Target: UPF0250 protein MB2181_01435, from Nitrosomonadales.

Target sequence: MAIDPSETLIEFPCEFPIKVIGIVSEQYTDNIVRIIQKHAPNFSTDFLDMKESNQGTYISLTCNIYVTSKVQLDNLYKDLSSYPETKFVL

Starting nanobody, numbered sequentially along the chain: EVQLQASGGGFVQPGGSLRLSCAASGSISAIRLIGWFRQAPGKEREFVSAIRGFGVGISYYADSVKGRFTISRDNSKNTVYLQMNSLRAEDTATYYCAPVDESIFDGGYPYWGQGTQVTVSS

The two are predicted to dock like this:
């Protein structure tokens, strides 16, 4: 298989920032943290920055995640995007 | 800065099809999420569809277009496509492509460049 042009020049392992944008709820952050920990068990809220939208409808979680492979990163994006309260994963 | 240019609009009858193109000035794998948006006269801009620029090609669709529109990408051509099938009069709008980021939820209104007109009329 030729090199996939969809791949970025990401050198693994690295700290990779992912933004998870979703609907504000009391359990949203905890559930996103659990999803990330399934793939990167050392992740904690120490590596998370939270911002609400100006009108308080949406919450953005910037998650700095230690990733070791493309497969891990792809699976993380799949799981985060499948979570029902997620609007977008950046 | 990667710039995105929409094209491929036109006139079609209800039930017809069109394919829009979003051509990038650089690598679309450098853009986290590329989106299609539309605006009809007198209406607010609305999200249509989005696809990741790199890695696994996760796609998002507005409920109003699910099952009729398909977003895809070709990274070797640095282009994102929107295949629009079963078009209806309410799909008439100017269509724009732009990077998606969190600012769209705060009422951010970045310049999206020129759009491409889609007109569905009998």

All structures and binding outcomes described here were computed, and none was measured.

Step 1 took the starting design as the template and introduced R32E, R52L and F105R. For this binder, the replacements were predicted to hinder binding severely. In CDR1, R32 had lain against target F16 and L90 and hydrogen-bonded to the backbone of P17 and L90. In CDR2, R52 had rested on target Y77, and in CDR3, F105 had nestled among target I21, Y58, K87 and F88. The variant could not be placed reliably on the target. Reversing a charge and putting arginine on a largely hydrophobic patch were both plausible causes. The template was kept.

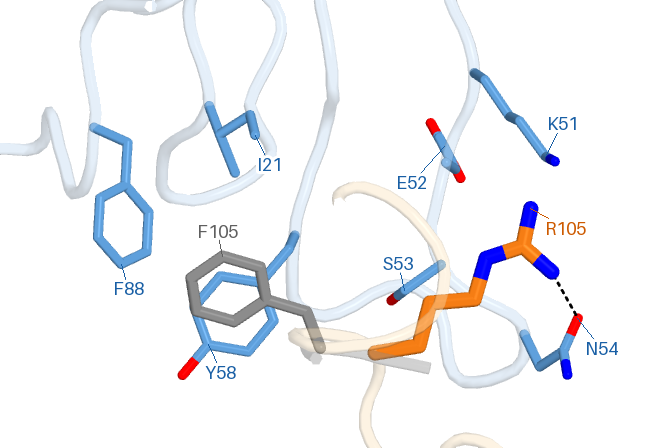
F105R near target I21, Y58 and F88, with the old side chain gray, the new one orange and target residues blue. Only one of the repeated predictions is pictured each time, with dashes for its possible hydrogen bonds; the discussion ignores those that don't recur across predictions.

Step 2 made D101T and D106N in CDR3. With these, the binder was expected to bind the target more avidly. Position 101 only grazed target L90, before and after. N106 kept the aspartate's hydrogen bond to the backbone of target N54 but lost contact with S53. The contacts did not explain the gain, though shedding negative charge may have helped. This became the template.

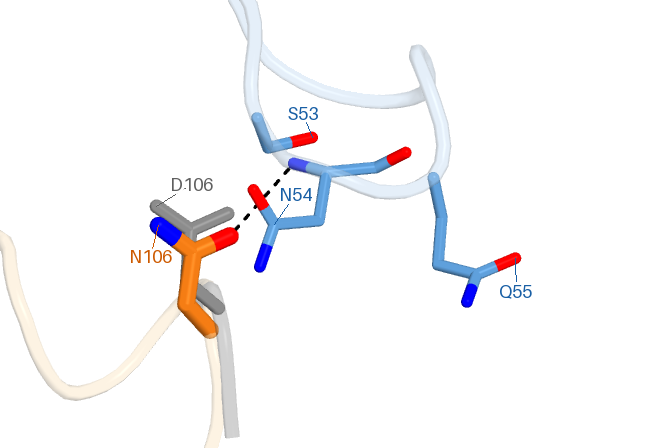
D106N beside target S53, N54 and Q55.

Step 3 checked S29L, I58Q and I104Y in silico; the set looked like a downgrade. In CDR1, L29 settled against target P5 and L9, where serine had only brushed the N-terminal stretch. In CDR2, Q58 kept target Y77 but lost the isoleucine's contacts with K78 and S81, and in CDR3, Y104 gave up target F88. The lost packing may have outweighed the new, and the template stood.

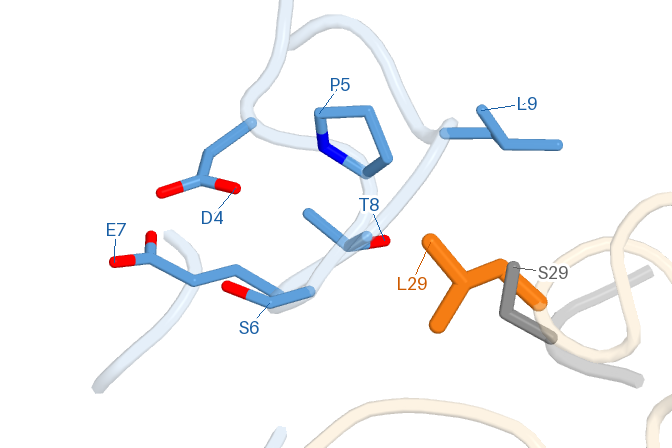
S29L alongside target residues D4 to L9.

Step 4 introduced L33V in CDR1 with G53T and G57I in CDR2. The combination was predicted to help binding. The shorter V33 kept target L90 and released F88, while binder V100 gained contact with both and binder F54 with target F16. Positions 53 and 57 made no lasting target contact in either form. Tighter hydrophobic packing or a stiffer CDR2 could have contributed. All three replacements entered the template.

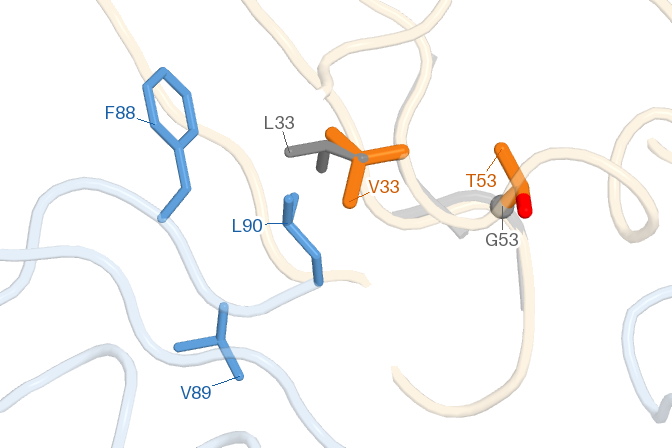
L33V and G53T, shown with target F88, V89 and L90.

Step 5 made I31F in CDR1 and R52K in CDR2. Modelling suggested that the binder might well bind more avidly with them. Neither residue at 31 engaged the target. K52 stayed against target Y77 but lost the salt bridge that R52 made with D74 in the template. Binder G55 also lost a backbone hydrogen bond to target S6, and binder N75 left P5. The contacts offered no explanation for the improvement. This variant became the template.

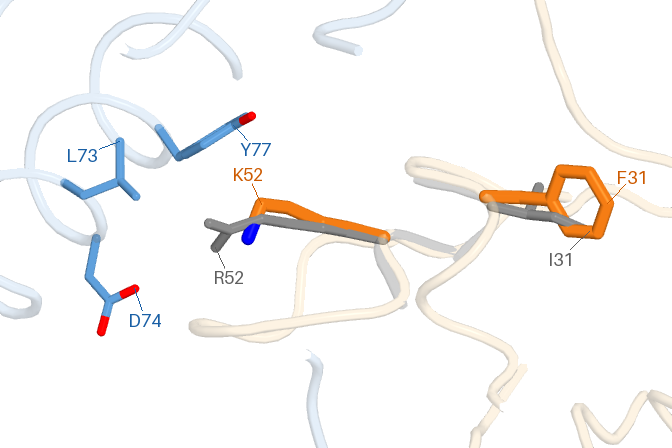
R52K and I31F, shown with target L73, D74 and Y77.

Step 6 checked I58Q and F105W in silico; the pair looked like a major downgrade. Q58 kept target S81 but left Y77. W105 held target I21 and Y58 and reached S60, at the cost of K87 and F88, perhaps because the larger ring fitted differently. Elsewhere, the hydrogen bonds from binder R32 to target Y77 and from the binder's V56 backbone to target D74 disappeared. Neither replacement was kept.

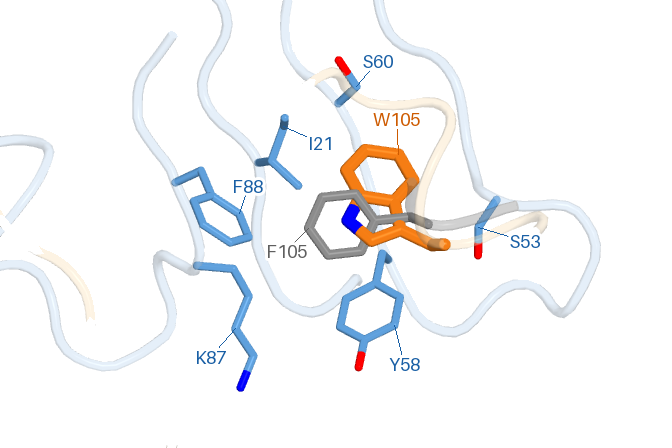
F105W among target I21, Y58, S60, K87 and F88.

Step 7 introduced V100I and I104P in CDR3. For this binder, they were predicted to hinder binding. I100 touched target F88 and L90 as valine had, and P104 added I21 and Y58 to its contact with F88. However, binder F105 lost target I21, and binder N106 lost S53 and its hydrogen bond to N54. Proline restricts the backbone and may have displaced its neighbours. The template remained.

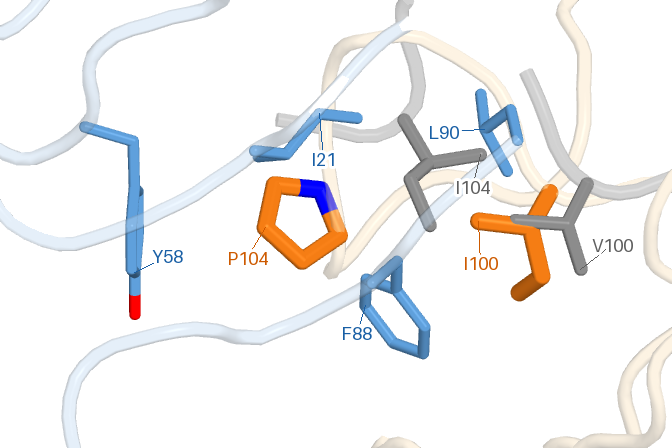
V100I and I104P near target I21, Y58, F88 and L90.

Step 8 made K52R, T53V and I58V in CDR2. With these, the binder was expected to bind far less avidly. The restored R52 added a hydrogen bond to target Y77, and V53, like threonine, stayed clear of the target. The shorter V58 and binder F54 both lost Y77, and binder V56 lost its hydrogen bond to target D74. The loop seemed to sit less snugly on the target helix, and the template was retained.

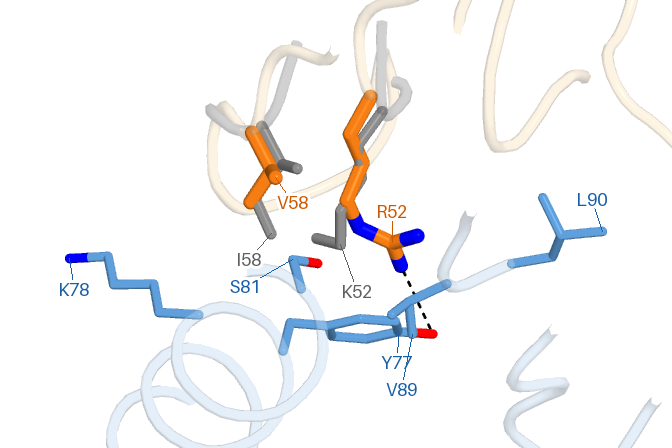
K52R and I58V, shown with target Y77, K78 and S81.

Step 9 checked E102Q and F105G in silico; the pair looked like a downgrade. E102, in CDR3, had formed a salt bridge with target K19 and a hydrogen bond with S60. Neutral Q102 lay against K19 and I21 with neither bond. G105, lacking a side chain, lost the phenylalanine's whole patch, and binder N106 came away from target S53 and the N54 backbone. Either replacement could have accounted for the decline, and both were dropped.

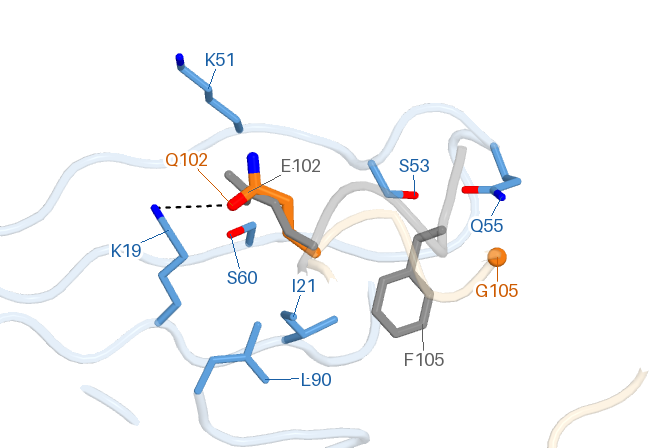
E102Q and F105G near target K19, I21 and S60.

Step 10 introduced S27A in CDR1, together with I58E and F105L. They were predicted to hinder binding greatly. Position 27 stayed off the target. E58 touched target K78 and S81 but left Y77, with no salt bridge to compensate. L105 kept target I21 and F88 but missed Y58 and K87, suggesting that leucine covered the patch less fully than a ring. The hydrogen bond from binder V56 to target D74 also went. The template was unchanged.

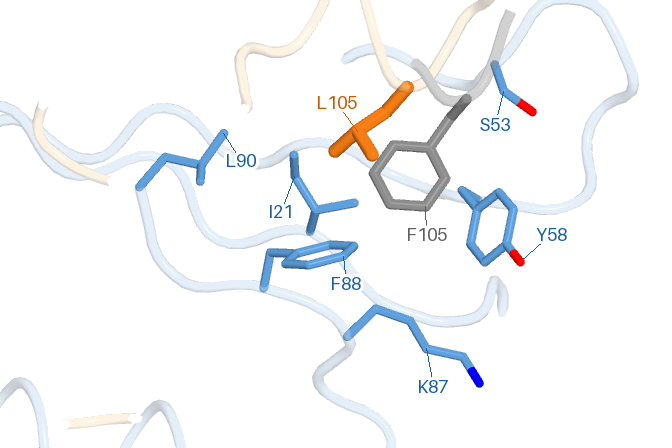
F105L among target I21, Y58, K87 and F88.

Step 11 made I58L, F105Y and N106H. With these, the modelled binder appeared to bind less avidly. L58 kept target Y77 and S81 and added K78, while Y105 lost only K87. H106 spread along target K51 to N54, forming hydrogen bonds that involved the backbone. This broader interface left the decline unexplained, and the template stayed.

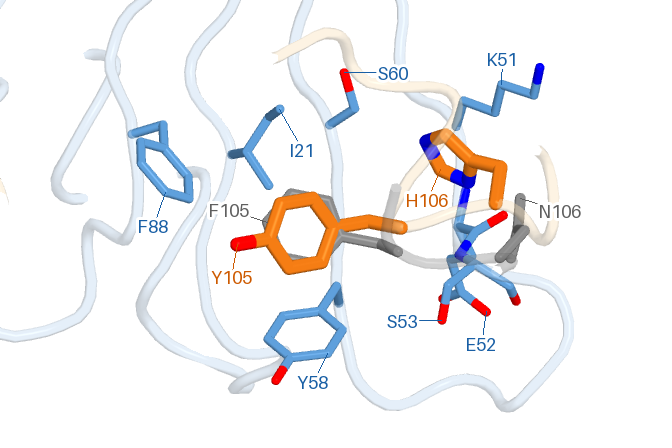
F105Y and N106H near target I21, K51, E52, S53, Y58 and F88.

Step 12 checked K52I and I58M in silico; the pair looked like a steep downgrade. I52 still touched target Y77 but carried no positive charge in the neighbourhood of D74. The flexible M58 exchanged target Y77 and S81 for K78. Lost charge or a looser fit on the helix may have been responsible. The template was kept.

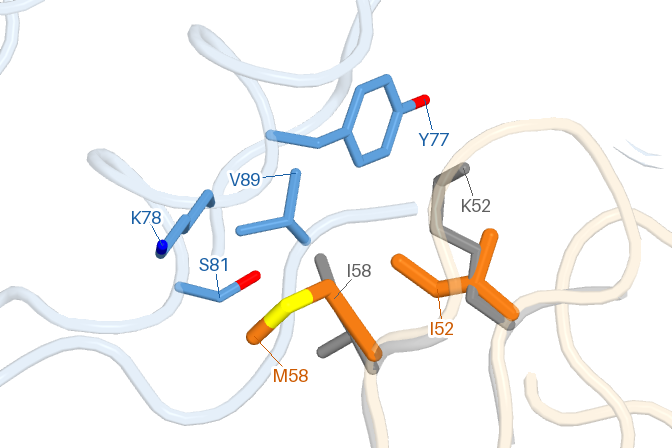
I58M and K52I, shown with target Y77, K78 and S81.

Step 13 introduced T53A and N106D. For this binder, the pair was predicted to hinder binding. D106 reproduced the asparagine's contacts with target S53 and N54, and A53 remained out of contact. Yet binder F54 lost target I10 and Y77, and binder V56 lost its hydrogen bond to D74. T53 may have supported CDR2 indirectly, although the returning negative charge could also have mattered. Neither replacement was adopted.

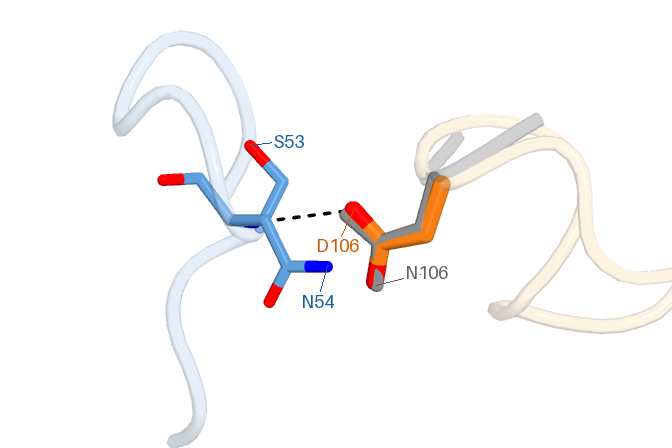
N106D beside target S53 and N54.

Step 14 made K52G, F54D and I58V. With these, the binder was expected to bind much less avidly. G52 lost target Y77, and V58 kept Y77 but lost S81. F54, in CDR2, had sat among target I10, F16 and Y77, whereas D54 hydrogen-bonded to T8. Binder V56 moved from target D74 and K78 to Y77. New polar contacts apparently could not make up for the lost hydrophobic packing, and the template stood.

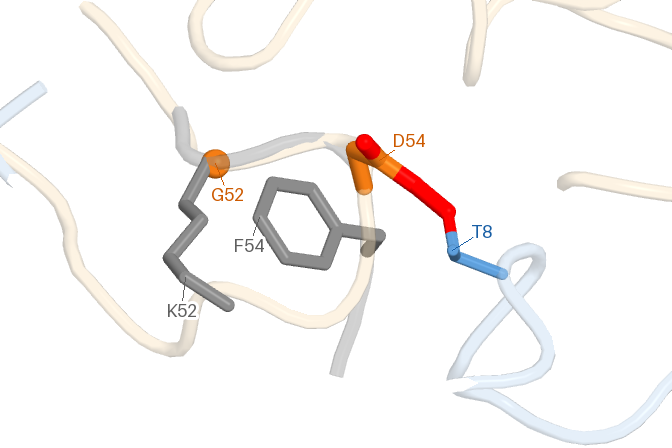
F54D and K52G with target T8, the old binder laid onto the new pose.

Step 15 checked E102H and I104V in silico; the pair looked like a downgrade. H102 lost the salt bridge to target K19 and only skimmed S53 and S60. The shorter V104 no longer reached target F88. Binder F105 and N106 also lost contacts, suggesting a loosening across CDR3. The template remained.

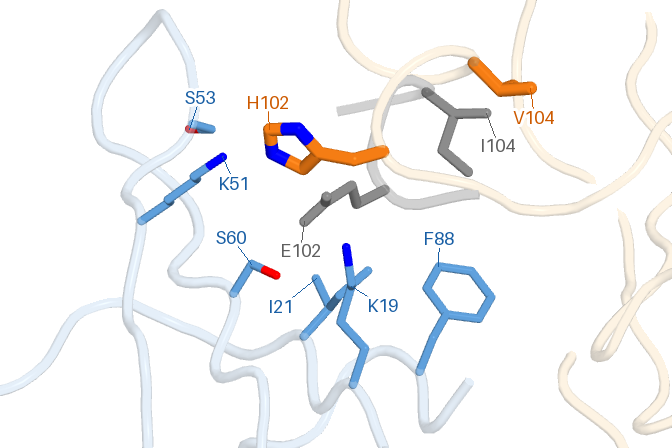
E102H and I104V near target K19, S60 and F88.

Step 16 introduced S29K and F54L. They were predicted to hinder binding sharply. K29 exchanged the serine's hydrogen bond to target T8 for one to the S6 backbone. L54 touched T8 in place of target I10, F16 and Y77, and binder R32 and V56 lost their hydrogen bonds to Y77 and D74. As with aspartate, the absence of a ring at 54 was a plausible cause. Both replacements were discarded.

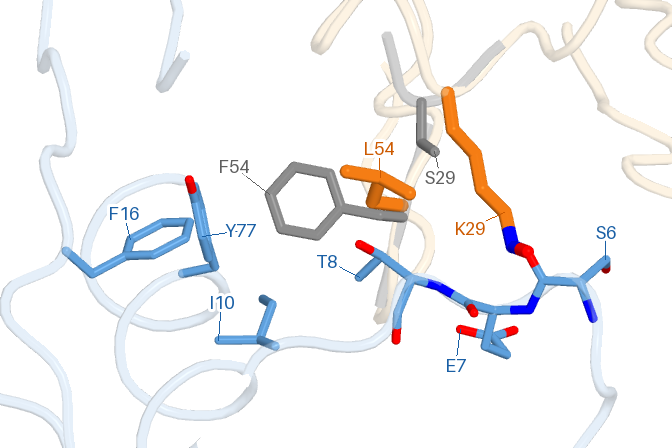
F54L and S29K near target S6, T8, I10, F16 and Y77.

Step 17 made V56D, I58F and E102Q. With these, the modelled binder appeared to bind far less avidly. In CDR2, V56 had rested on target D74 and K78, whereas D56 put a negative charge close to D74, probably causing repulsion. F58 kept only target S81. Q102 retained the hydrogen bond to target S60 but lacked the salt bridge to K19. The binder also shifted on the target, and the template was retained.

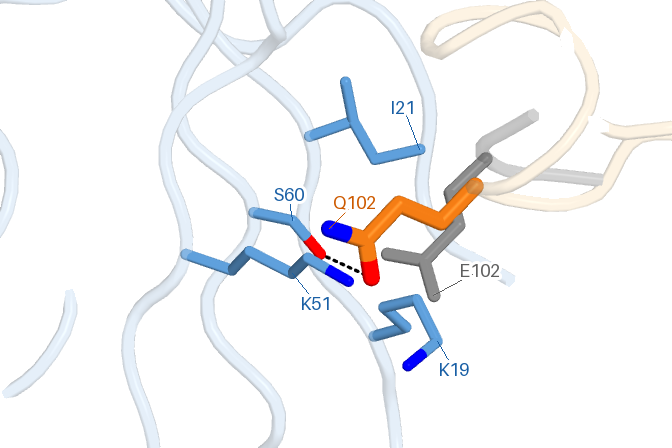
E102Q near target K19, I21, K51 and S60.

Step 18 checked S29D and R32H in silico; the pair looked like a downgrade. D29 lost the hydrogen bond to target T8 and only brushed that residue. H32 still lay against target F16 and L90 but lacked the arginine's hydrogen bonds to Y77 and the backbone of P17 and L90, probably for want of reach. The template was kept.

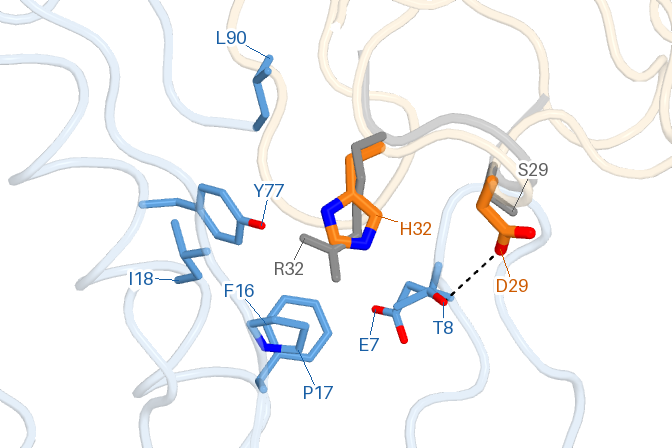
R32H and S29D near target T8, F16, P17, Y77 and L90.

The best design was the template from step 5, carrying I31F, L33V, R52K, G53T, G57I, D101T and D106N. It was predicted to bind far better than the start, with a confidently modelled interface.

Final sequence: EVQLQASGGGFVQPGGSLRLSCAASGSISAFRVIGWFRQAPGKEREFVSAIKTFGVIISYYADSVKGRFTISRDNSKNTVYLQMNSLRAEDTATYYCAPVTESIFNGGYPYWGQGTQVTVSS

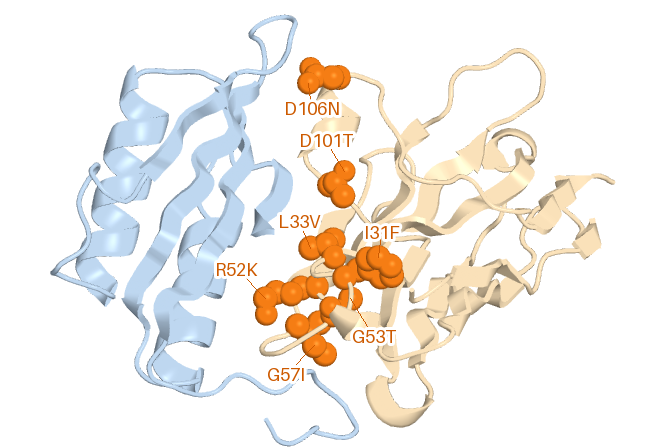
The final complex, with the target pale blue, the binder pale orange and side chains that differ from the start as orange spheres.

Because replacements always came in groups, the preferences at single positions remained inferences. The predictions favored hydrophobic coverage of two target regions. On the strands, binder F105 covered target I21, Y58, K87 and F88, while binder V33, F47, Y60, V100 and I104 clustered around target F88 and L90. On the helix side, binder F54 bridged target I10, F16 and Y77, and binder V56 and I58 lay along target D74, Y77, K78 and S81. Phenylalanine at binder positions 54 and 105 and isoleucine at 58 were preferred, as every variant that replaced them fared worse.

Around that packing, the predictions favored a long hydrogen-bond donor at binder 32, a small hydroxyl side chain at 29 for target T8, lysine at 52 against target Y77, glutamate at 102 for target K19 and a neutral amide at 106 by target N54. They argued against an acid facing target D74, charged residues in place of the aromatic anchors, and gaining new contacts at the expense of the established packing.